# Reshaping a minibinder against an HxlR-family regulator

The target was a bacterial transcriptional regulator of the HxlR family.

Target sequence: MAKEHYGCPVQATINLLSGKWKVQILWHLSFQPLRFAELRRKLPKITEKVLTEQVRLLEAGGLVQRDVTPSVPPAVTYSLKPEGERLIPMLANLCDWGSQHFHMLPSLPRPKQPVVDHAETLIAAS

Starting binder sequence: DELEEEIEEFIAEYEDDVEEDPDIADDPAALLQYFFIIALYYILAIQQGDERGASRAMDFLRRLSQ

Predicted structure:
Amino acid sequence: MAKEHYGCPVQATINLLSGKWKVQILWHLSFQPLRFAELRRKLPKITEKVLTEQVRLLEAGGLVQRDVTPSVPPAVTYSLKPEGERLIPMLANLCDWGSQHFHMLPSLPRPKQPVVDHAETLIAAS
Amino acid sequence: DELEEEIEEFIAEYEDDVEEDPDIADDPAALLQYFFIIALYYILAIQQGDERGASRAMDFLRRLSQ
Repeated sequence: MAKEHYGCPVQATINLLSGKWKVQILWHLSFQPLRFAELRRKLPKITEKVLTEQVRLLEAGGLVQRDVTPSVPPAVTYSLKPEGERLIPMLANLCDWGSQHFHMLPSLPRPKQPVVDHAETLIAAS
Repeated sequence: DELEEEIEEFIAEYEDDVEEDPDIADDPAALLQYFFIIALYYILAIQQGDERGASRAMDFLRRLSQ
């Protein structure tokens, strides 16, 4: 539920990013623009209906851009707008903070890097 | 008080989600979502002086670390 909170930008951020999927979507789009089907593949548990709703909310919130290429059939691509791009370093810093203070989360891939680094960290896996 | 209730509802949603899909607890991308939201709730609780909310959010952060 969206609430009007004048002097509380943290609450506004929570409201904008709330739910199950929005941060995950932003994280995946931070690596490259993705088509709808490619986003679904990155989030295999999401339904098409829910993904449509989530990207629309992110677009309405000014974080994500939807581009329609007039082809047959039309191609829809999602990418981060400048405000969404600015959020990514903040999310990465929060992840670093959590890792340092709680020893709780494994290192997540940093945004803006390809996910090829898992090959260089395979030593811990097996 | 009202923030503490929001935090409790968020935590309950996580627990319901994991019950429906235990793979969430091992999915780094899904955990990222829960981590960022609860960390923001923790910051908000600190800003409002809500010691109970901050403690509850911290307890959940510890549980995410397993």

All structures, and all verdicts on whether a mutation strengthened, weakened or preserved binding, were computed rather than measured.

## The binder's third helix

Round 1 made Ala29→Gln, Leu40→Ile and Ser65→Val in the starting binder, which could not be placed reliably on the target, so the old residues had no trustworthy contacts. The model suggested that these mutations left affinity lower than before. The variant's placement was also uncertain, leaving no structural explanation.

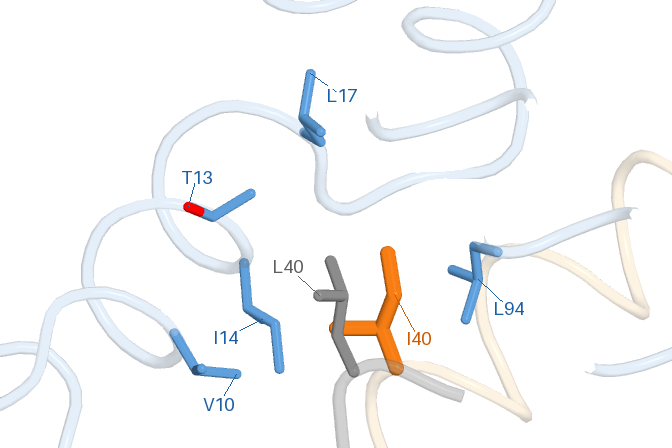
Leu40→Ile, with the old side chain in gray, the new one in orange, and target Val10, Thr13, Ile14, Leu17 and Leu94 in blue. Here and below, any dashes link polar atoms that lie close in one sampled model; the text follows the consensus of the predictions, so the two can differ.

Round 2 tried Leu32→His, Phe35→Tyr and Leu40→Lys, replacing hydrophobic residues whose partners were unknown. The variant was predicted to be a worse binder than the current lead, still the starting design. No dependable contacts emerged, though a more polar helix may have had less to gain from burial.

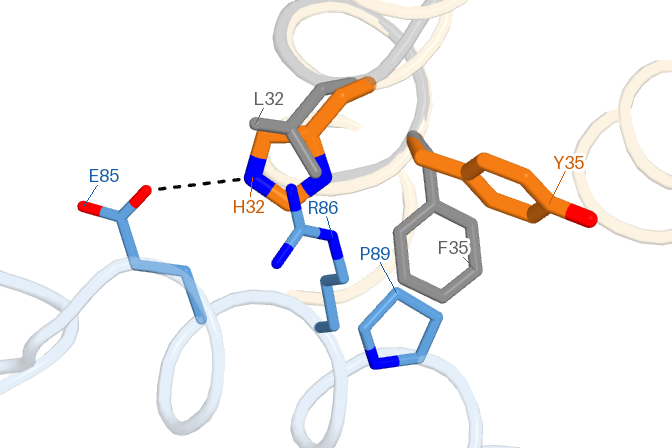
Phe35→Tyr and Leu32→His near target Glu85, Arg86 and Pro89, with the old binder laid onto the new pose.

Round 3 introduced Asp17→Trp, Gln33→Glu and Phe35→Leu, again at positions without established partners. Grafting them onto the current lead loosened its modelled grip. The binding mode stayed unresolved, so contacts could not say why.

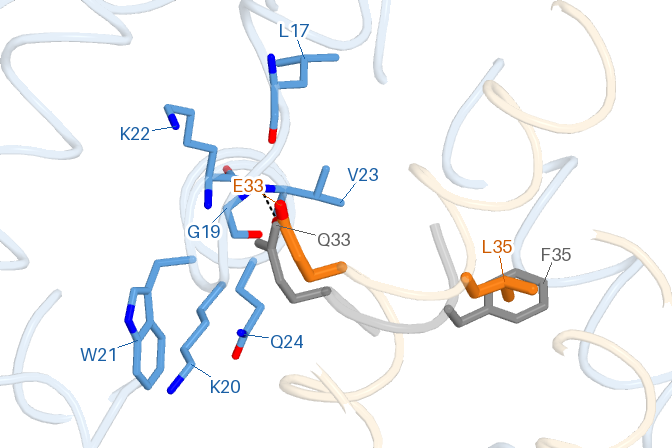
Gln33→Glu and Phe35→Leu beside target Leu17 and Gly19 through Gln24.

Round 4 combined Gln33→Arg, Phe36→Gln and Leu40→Met along the same unplaced helix. The binder with these mutations was a weaker predicted hit than the current lead. It too lacked a convincing position on the target.

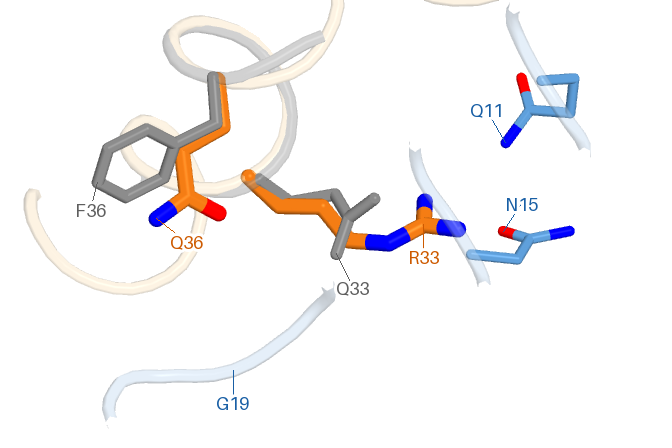
Gln33→Arg and Phe36→Gln near target Gln11, Asn15 and Gly19, with the old binder laid onto the new pose.

Round 5 made Asp17→Arg, Ala30→Gly and Ile43→Arg, with the old contacts still undefined. The model suggested that affinity fell, and it offered no reliable complex. Glycine may have destabilized the helix, but its effect could not be separated from the added positive charge.

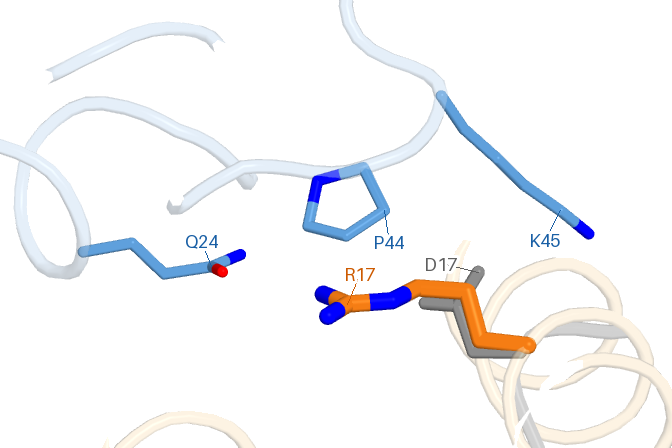
Asp17→Arg near target Gln24, Pro44 and Lys45, with the old binder laid onto the new pose.

Round 6 tried Pro28→Ile, Ala29→Leu and Phe36→Val, likewise without known partners for the old residues. The variant was predicted to be a better binder than the current lead and replaced it. It also settled into a definite position: Ile28 lay against target Leu108, Leu29 against target Gln24, Trp27 and His28, and Val36 against target Val23, Leu91 and Leu94. Valine may have fitted where phenylalanine was too bulky, while leucine reached farther than alanine, but no mutation was tested alone.

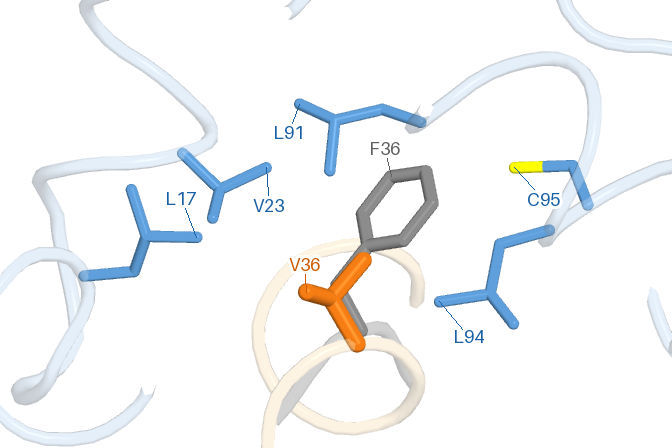
Phe36→Val among target Leu17, Val23, Leu91, Leu94 and Cys95.

## The target's Val10 patch and Gly19 loop

Round 7 introduced Glu6→Asp, Asp21→Asn and Gln47→Met. Glu6 had grazed target Gln11, Asp21 had formed a salt bridge with target Lys45, and Gln47 had brushed target Cys8 and Val10. Grafting the set onto the current lead left its predicted grip about unchanged, and it was not kept. Asp6 paired with target Lys3 and Met47 rested on target Val10, but Asn21 lost the salt bridge. Gains and losses plausibly cancelled.

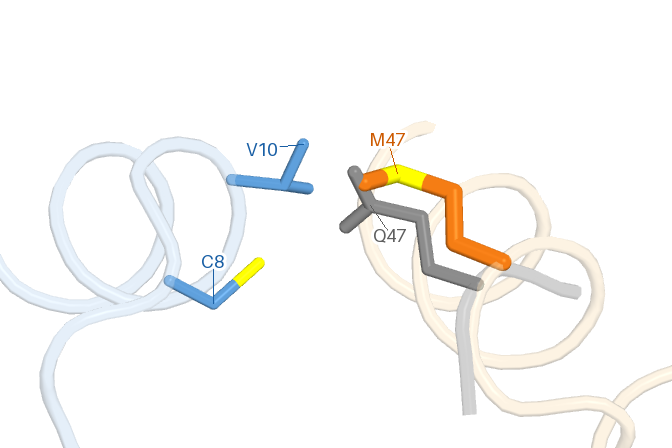
Gln47→Met beside target Cys8 and Val10.

Round 8 made Glu13→Arg, Leu40→Val and Leu44→Val. Glu13 had only skimmed target Lys20, whereas Leu40 had covered target Thr13 and Ile14, and Leu44 target Cys8, Val10, Gln11 and Ile14. This binder was a far weaker predicted hit than the current lead and could no longer be placed reliably. Valine is shorter than leucine and less suited to helices, so the paired valines may have disturbed this face. Arg13 may also have repelled target Lys20.

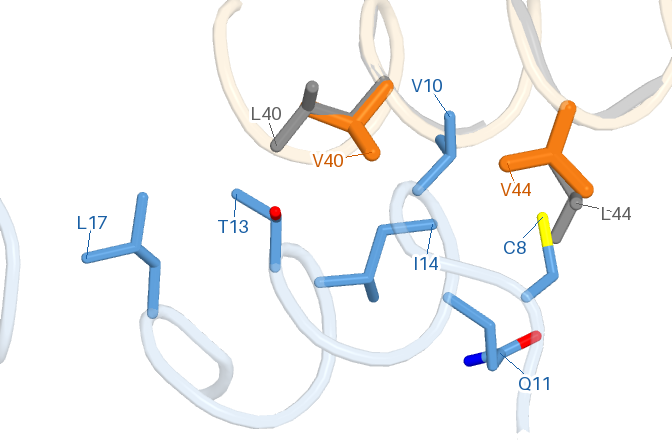
Leu40→Val and Leu44→Val near target Cys8, Val10, Gln11, Thr13, Ile14 and Leu17, with the variant laid onto the earlier design's pose.

Round 9 combined Asp17→Leu, Ala30→Tyr and Gln33→Ile. Asp17 had made a salt bridge with target Lys20, Ala30 had grazed target Gln24, and Gln33 had hydrogen-bonded to the target backbone at Leu17, Gly19, Lys22, Val23 and Gln24. The model suggested that affinity ended far lower than before, with no dependable binding mode. Lost polar pairing was a likely cause, since the new side chains at 17 and 33 could supply neither charge nor hydrogen bonds. Tyrosine's bulk may have contributed.

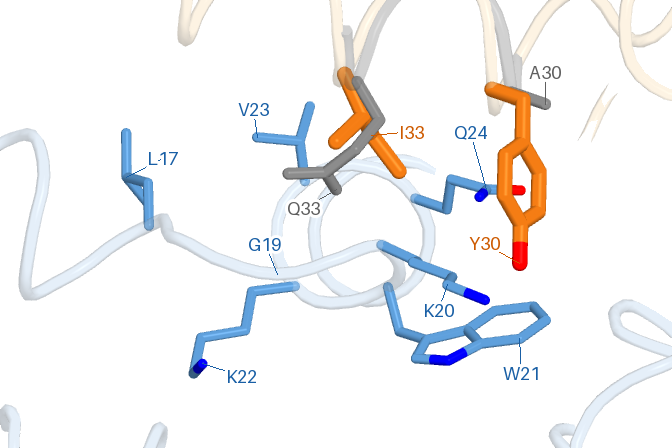
Gln33→Ile and Ala30→Tyr near target Leu17 and Gly19 through Gln24, with the variant laid onto the earlier design's pose.

Round 10 tried Phe10→Gln, Leu32→Met and Gln33→Asn. Binder Phe10 had no stable target partner, Leu32 had nestled against target Val23, Trp27, Cys95 and Leu108, and Gln33 had held the target backbone. The variant was predicted to be a better binder than the current lead, and all three mutations were carried forward.

Met32 kept the same neighbors, Asn33 hydrogen-bonded to the backbone of target Gly19, Val23 and Gln24, and binder Tyr34 and Phe35 gained packing with target Lys20 and Phe102, respectively. The shorter amide may have let the helix sit closer while preserving polar pairing, although its contribution was not isolated.

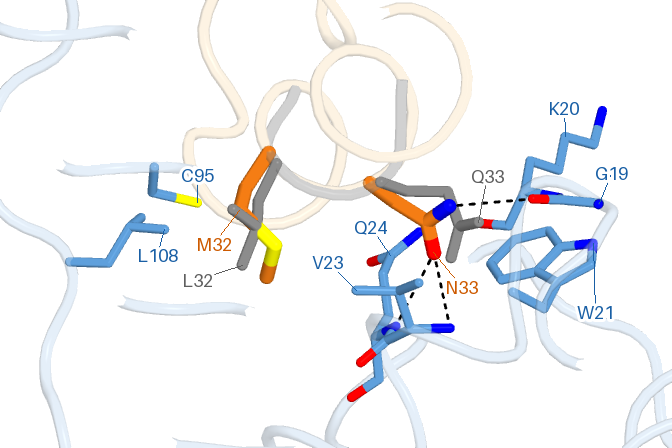
Gln33→Asn and Leu32→Met with target Gly19, Lys20, Trp21, Val23, Gln24, Cys95 and Leu108.

## The target's surface from Trp97 to Leu108

Round 11 introduced Ala30→Val, Tyr41→Asn and Leu64→Met. Tyr41 had leaned on target Ile14, while Ala30 and Leu64 had just reached target Gln24 and Met104, respectively. Grafting these onto the current lead loosened its computed grip. Val30 stayed marginal and Met64 engaged target Met104, but Asn41 scarcely reached target Ile14, and binder Phe35 lost its packing with target Trp97. The lost aromatic contacts probably outweighed the gain.

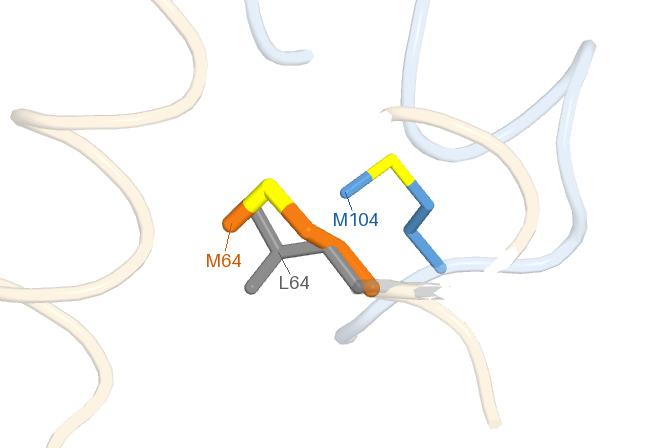
Leu64→Met beside target Met104.

Round 12 made Ile28→Pro, restoring the starting residue, and Leu61→Met. Ile28 had been touching target Pro106 and Leu108, and Leu61 target Phe102. The binder with this pair was a stronger predicted hit and became the current lead. Pro28 met target Ser107 and Leu108, Met61 spanned target Trp97 and Phe102, and binder Ser65 regained contact with target Phe102. Flexible methionine may have suited the aromatic rings, and proline is often comfortable at the start of a helix. Either could explain the gain.

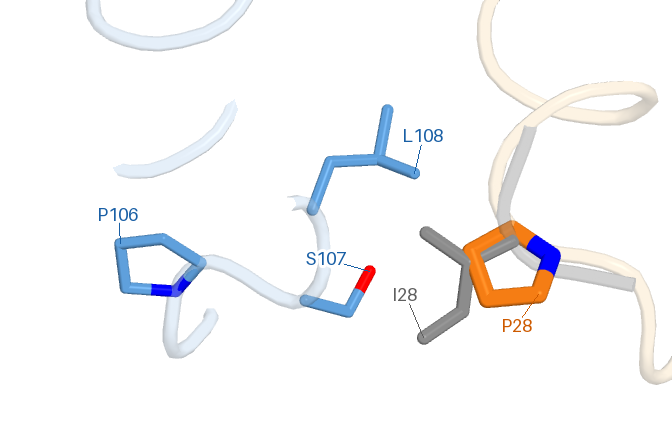
Ile28→Pro beside target Pro106, Ser107 and Leu108.

## The target's lysines and the Ile14 face

Round 13 combined Asp17→Ser, Ile24→Asp and Tyr41→Asn. Asp17 had paired with target Lys20, Ile24 had no lasting target contact, and Tyr41 had covered target Ile14. The model suggested that affinity dropped below the current lead's. Asp24 took over the salt bridge to target Lys20 and Ser17 hydrogen-bonded to that lysine, while Asn41 again hardly reached target Ile14. Merely relocating a salt bridge may not have repaid the loss of tyrosine.

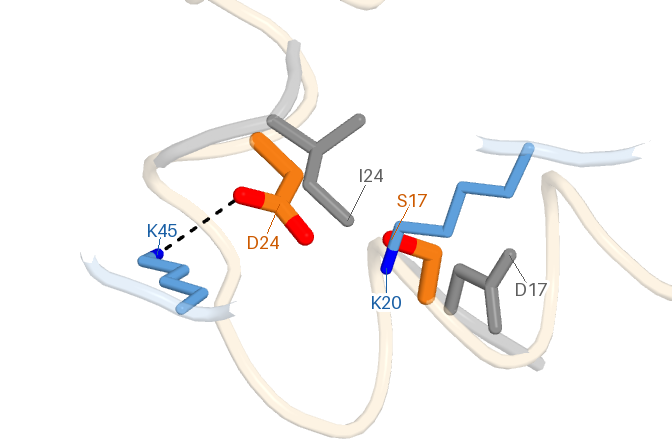
Asp17→Ser and Ile24→Asp with target Lys20 and Lys45.

Round 14 tried Asp1→Ser and Ala30→Val. Asp1 had no regular target partner, and Ala30 had brushed target Gln24. The variant was predicted to be about as good a binder as the current lead, which was retained. Ser1 stayed free and Val30 still only brushed target Gln24, suggesting that valine had not been the main liability in round 11.

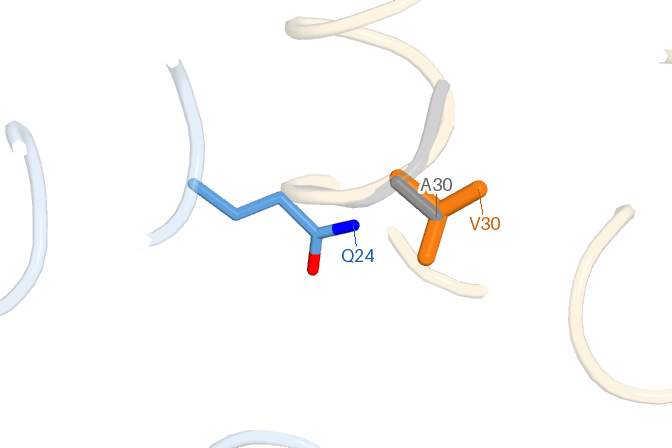
Ala30→Val beside target Gln24.

Round 15 introduced Leu29→Ala, Leu44→Phe and Arg62→Phe. Leu29 had lain across target Gln24, Trp27 and His28, Leu44 across target Val10, Gln11 and Ile14, and Arg62 against target Phe102. Grafting these onto the current lead greatly loosened its predicted grip. Ala29 retained only target Gln24, whereas Phe44 added target Cys8 and Phe62 kept its partner. Lost packing on target Trp27 and His28 was a plausible cause, and the ring at 44 may have crowded its site.

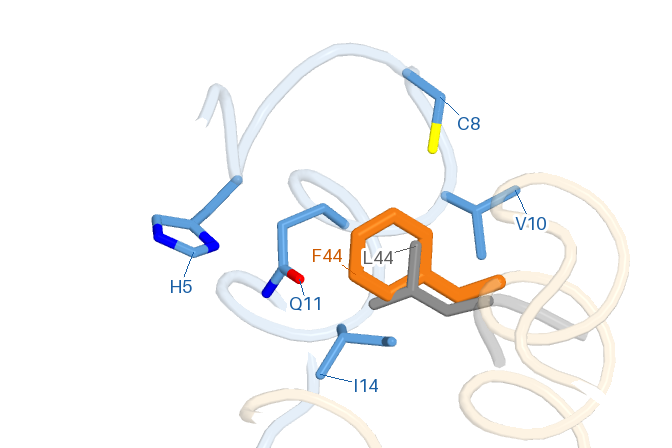
Leu44→Phe among target His5, Cys8, Val10, Gln11 and Ile14.

Round 16 made Ile24→Asp, Ala30→Val and Leu44→Ala. Ile24 had lacked a steady partner, Ala30 had grazed target Gln24, and Leu44 had covered target Val10, Gln11 and Ile14. The resulting binder was a stronger predicted hit and became the current lead.

Asp24 formed salt bridges with target Lys20 and Lys45, Val30 remained peripheral, and Ala44 kept only target Val10. Elsewhere, binder Pro28 and Leu29 gained target Pro109, while Pro28 and Met32 left target Leu108. Charge pairing probably helped, and the smaller residue at 44 may have let the helix resettle. Unlike in round 13, Asp24 arrived with binder Asp17 and Tyr41 intact.

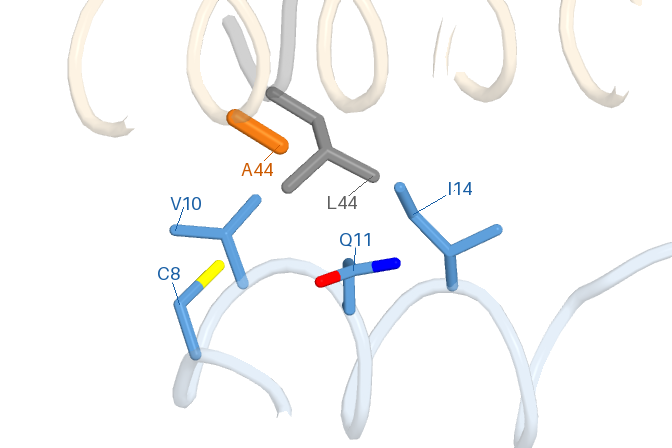
Leu44→Ala among target Cys8, Val10, Gln11 and Ile14.

Round 17 combined Glu6→Asn, Asp17→Ser and Tyr41→Asn. Glu6 had skimmed target Gln11, Asp17 had rested against target Lys20, and Tyr41 against target Ile14. The model suggested that these mutations left affinity lower than before. Asn6 brushed target Gln11 and Asn15, Ser17 hydrogen-bonded to target Lys20, and Asn41 this time kept its packing with target Ile14, so the contacts gave no clear explanation. Every variant with Tyr41→Asn had fared worse, but that mutation never appeared alone.

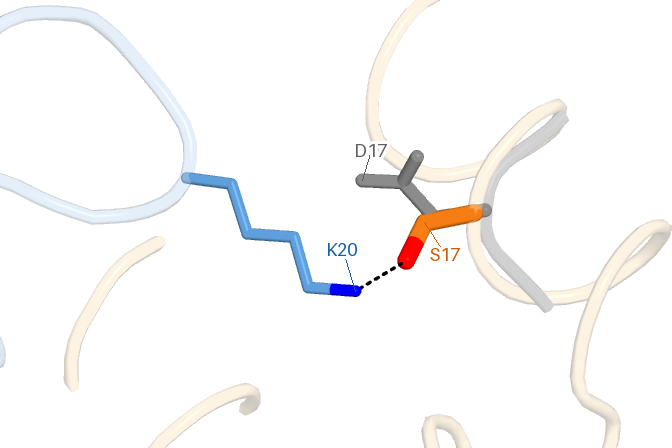
Asp17→Ser beside target Lys20.

## The interface as a whole

The best design came from round 16 and was predicted to bind far better than the start, with a confidently modelled interface. It carried Phe10→Gln, Ile24→Asp, Ala29→Leu, Ala30→Val, Leu32→Met, Gln33→Asn, Phe36→Val, Leu44→Ala and Leu61→Met.

Final binder sequence: DELEEEIEEQIAEYEDDVEEDPDDADDPLVLMNYFVIIALYYIAAIQQGDERGASRAMDFMRRLSQ

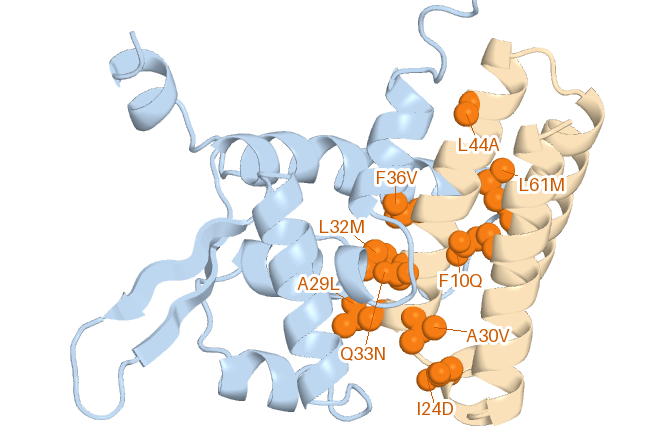
The final complex, with the target in pale blue, the binder in pale orange, and side chains that differ from the start as orange spheres.

The predictions favored a hydrophobic third helix with side chains sized to their sites. That meant long ones at binder positions 29 and 32 against target Trp27, a compact valine at 36 on target Val23, and leucine at 40 and tyrosine at 41 over target Ile14. Alanine sufficed at 44. Binder Phe35 and Met61 covered the aromatic surface of target Trp97 and Phe102.

They also favored specific polar partners: an amide at binder position 33 for the target backbone from Gly19 to Gln24, and aspartates at 17, 21 and 24 facing target Lys20 and Lys45.

Disfavored designs put a charged or hydrophobic residue at binder position 33, replaced Asp17, Phe35 or Leu40, shortened Leu29 or Tyr41, or placed valine or phenylalanine at 44. Because the mutations came in groups, each of these preferences remained an inference from predicted binding.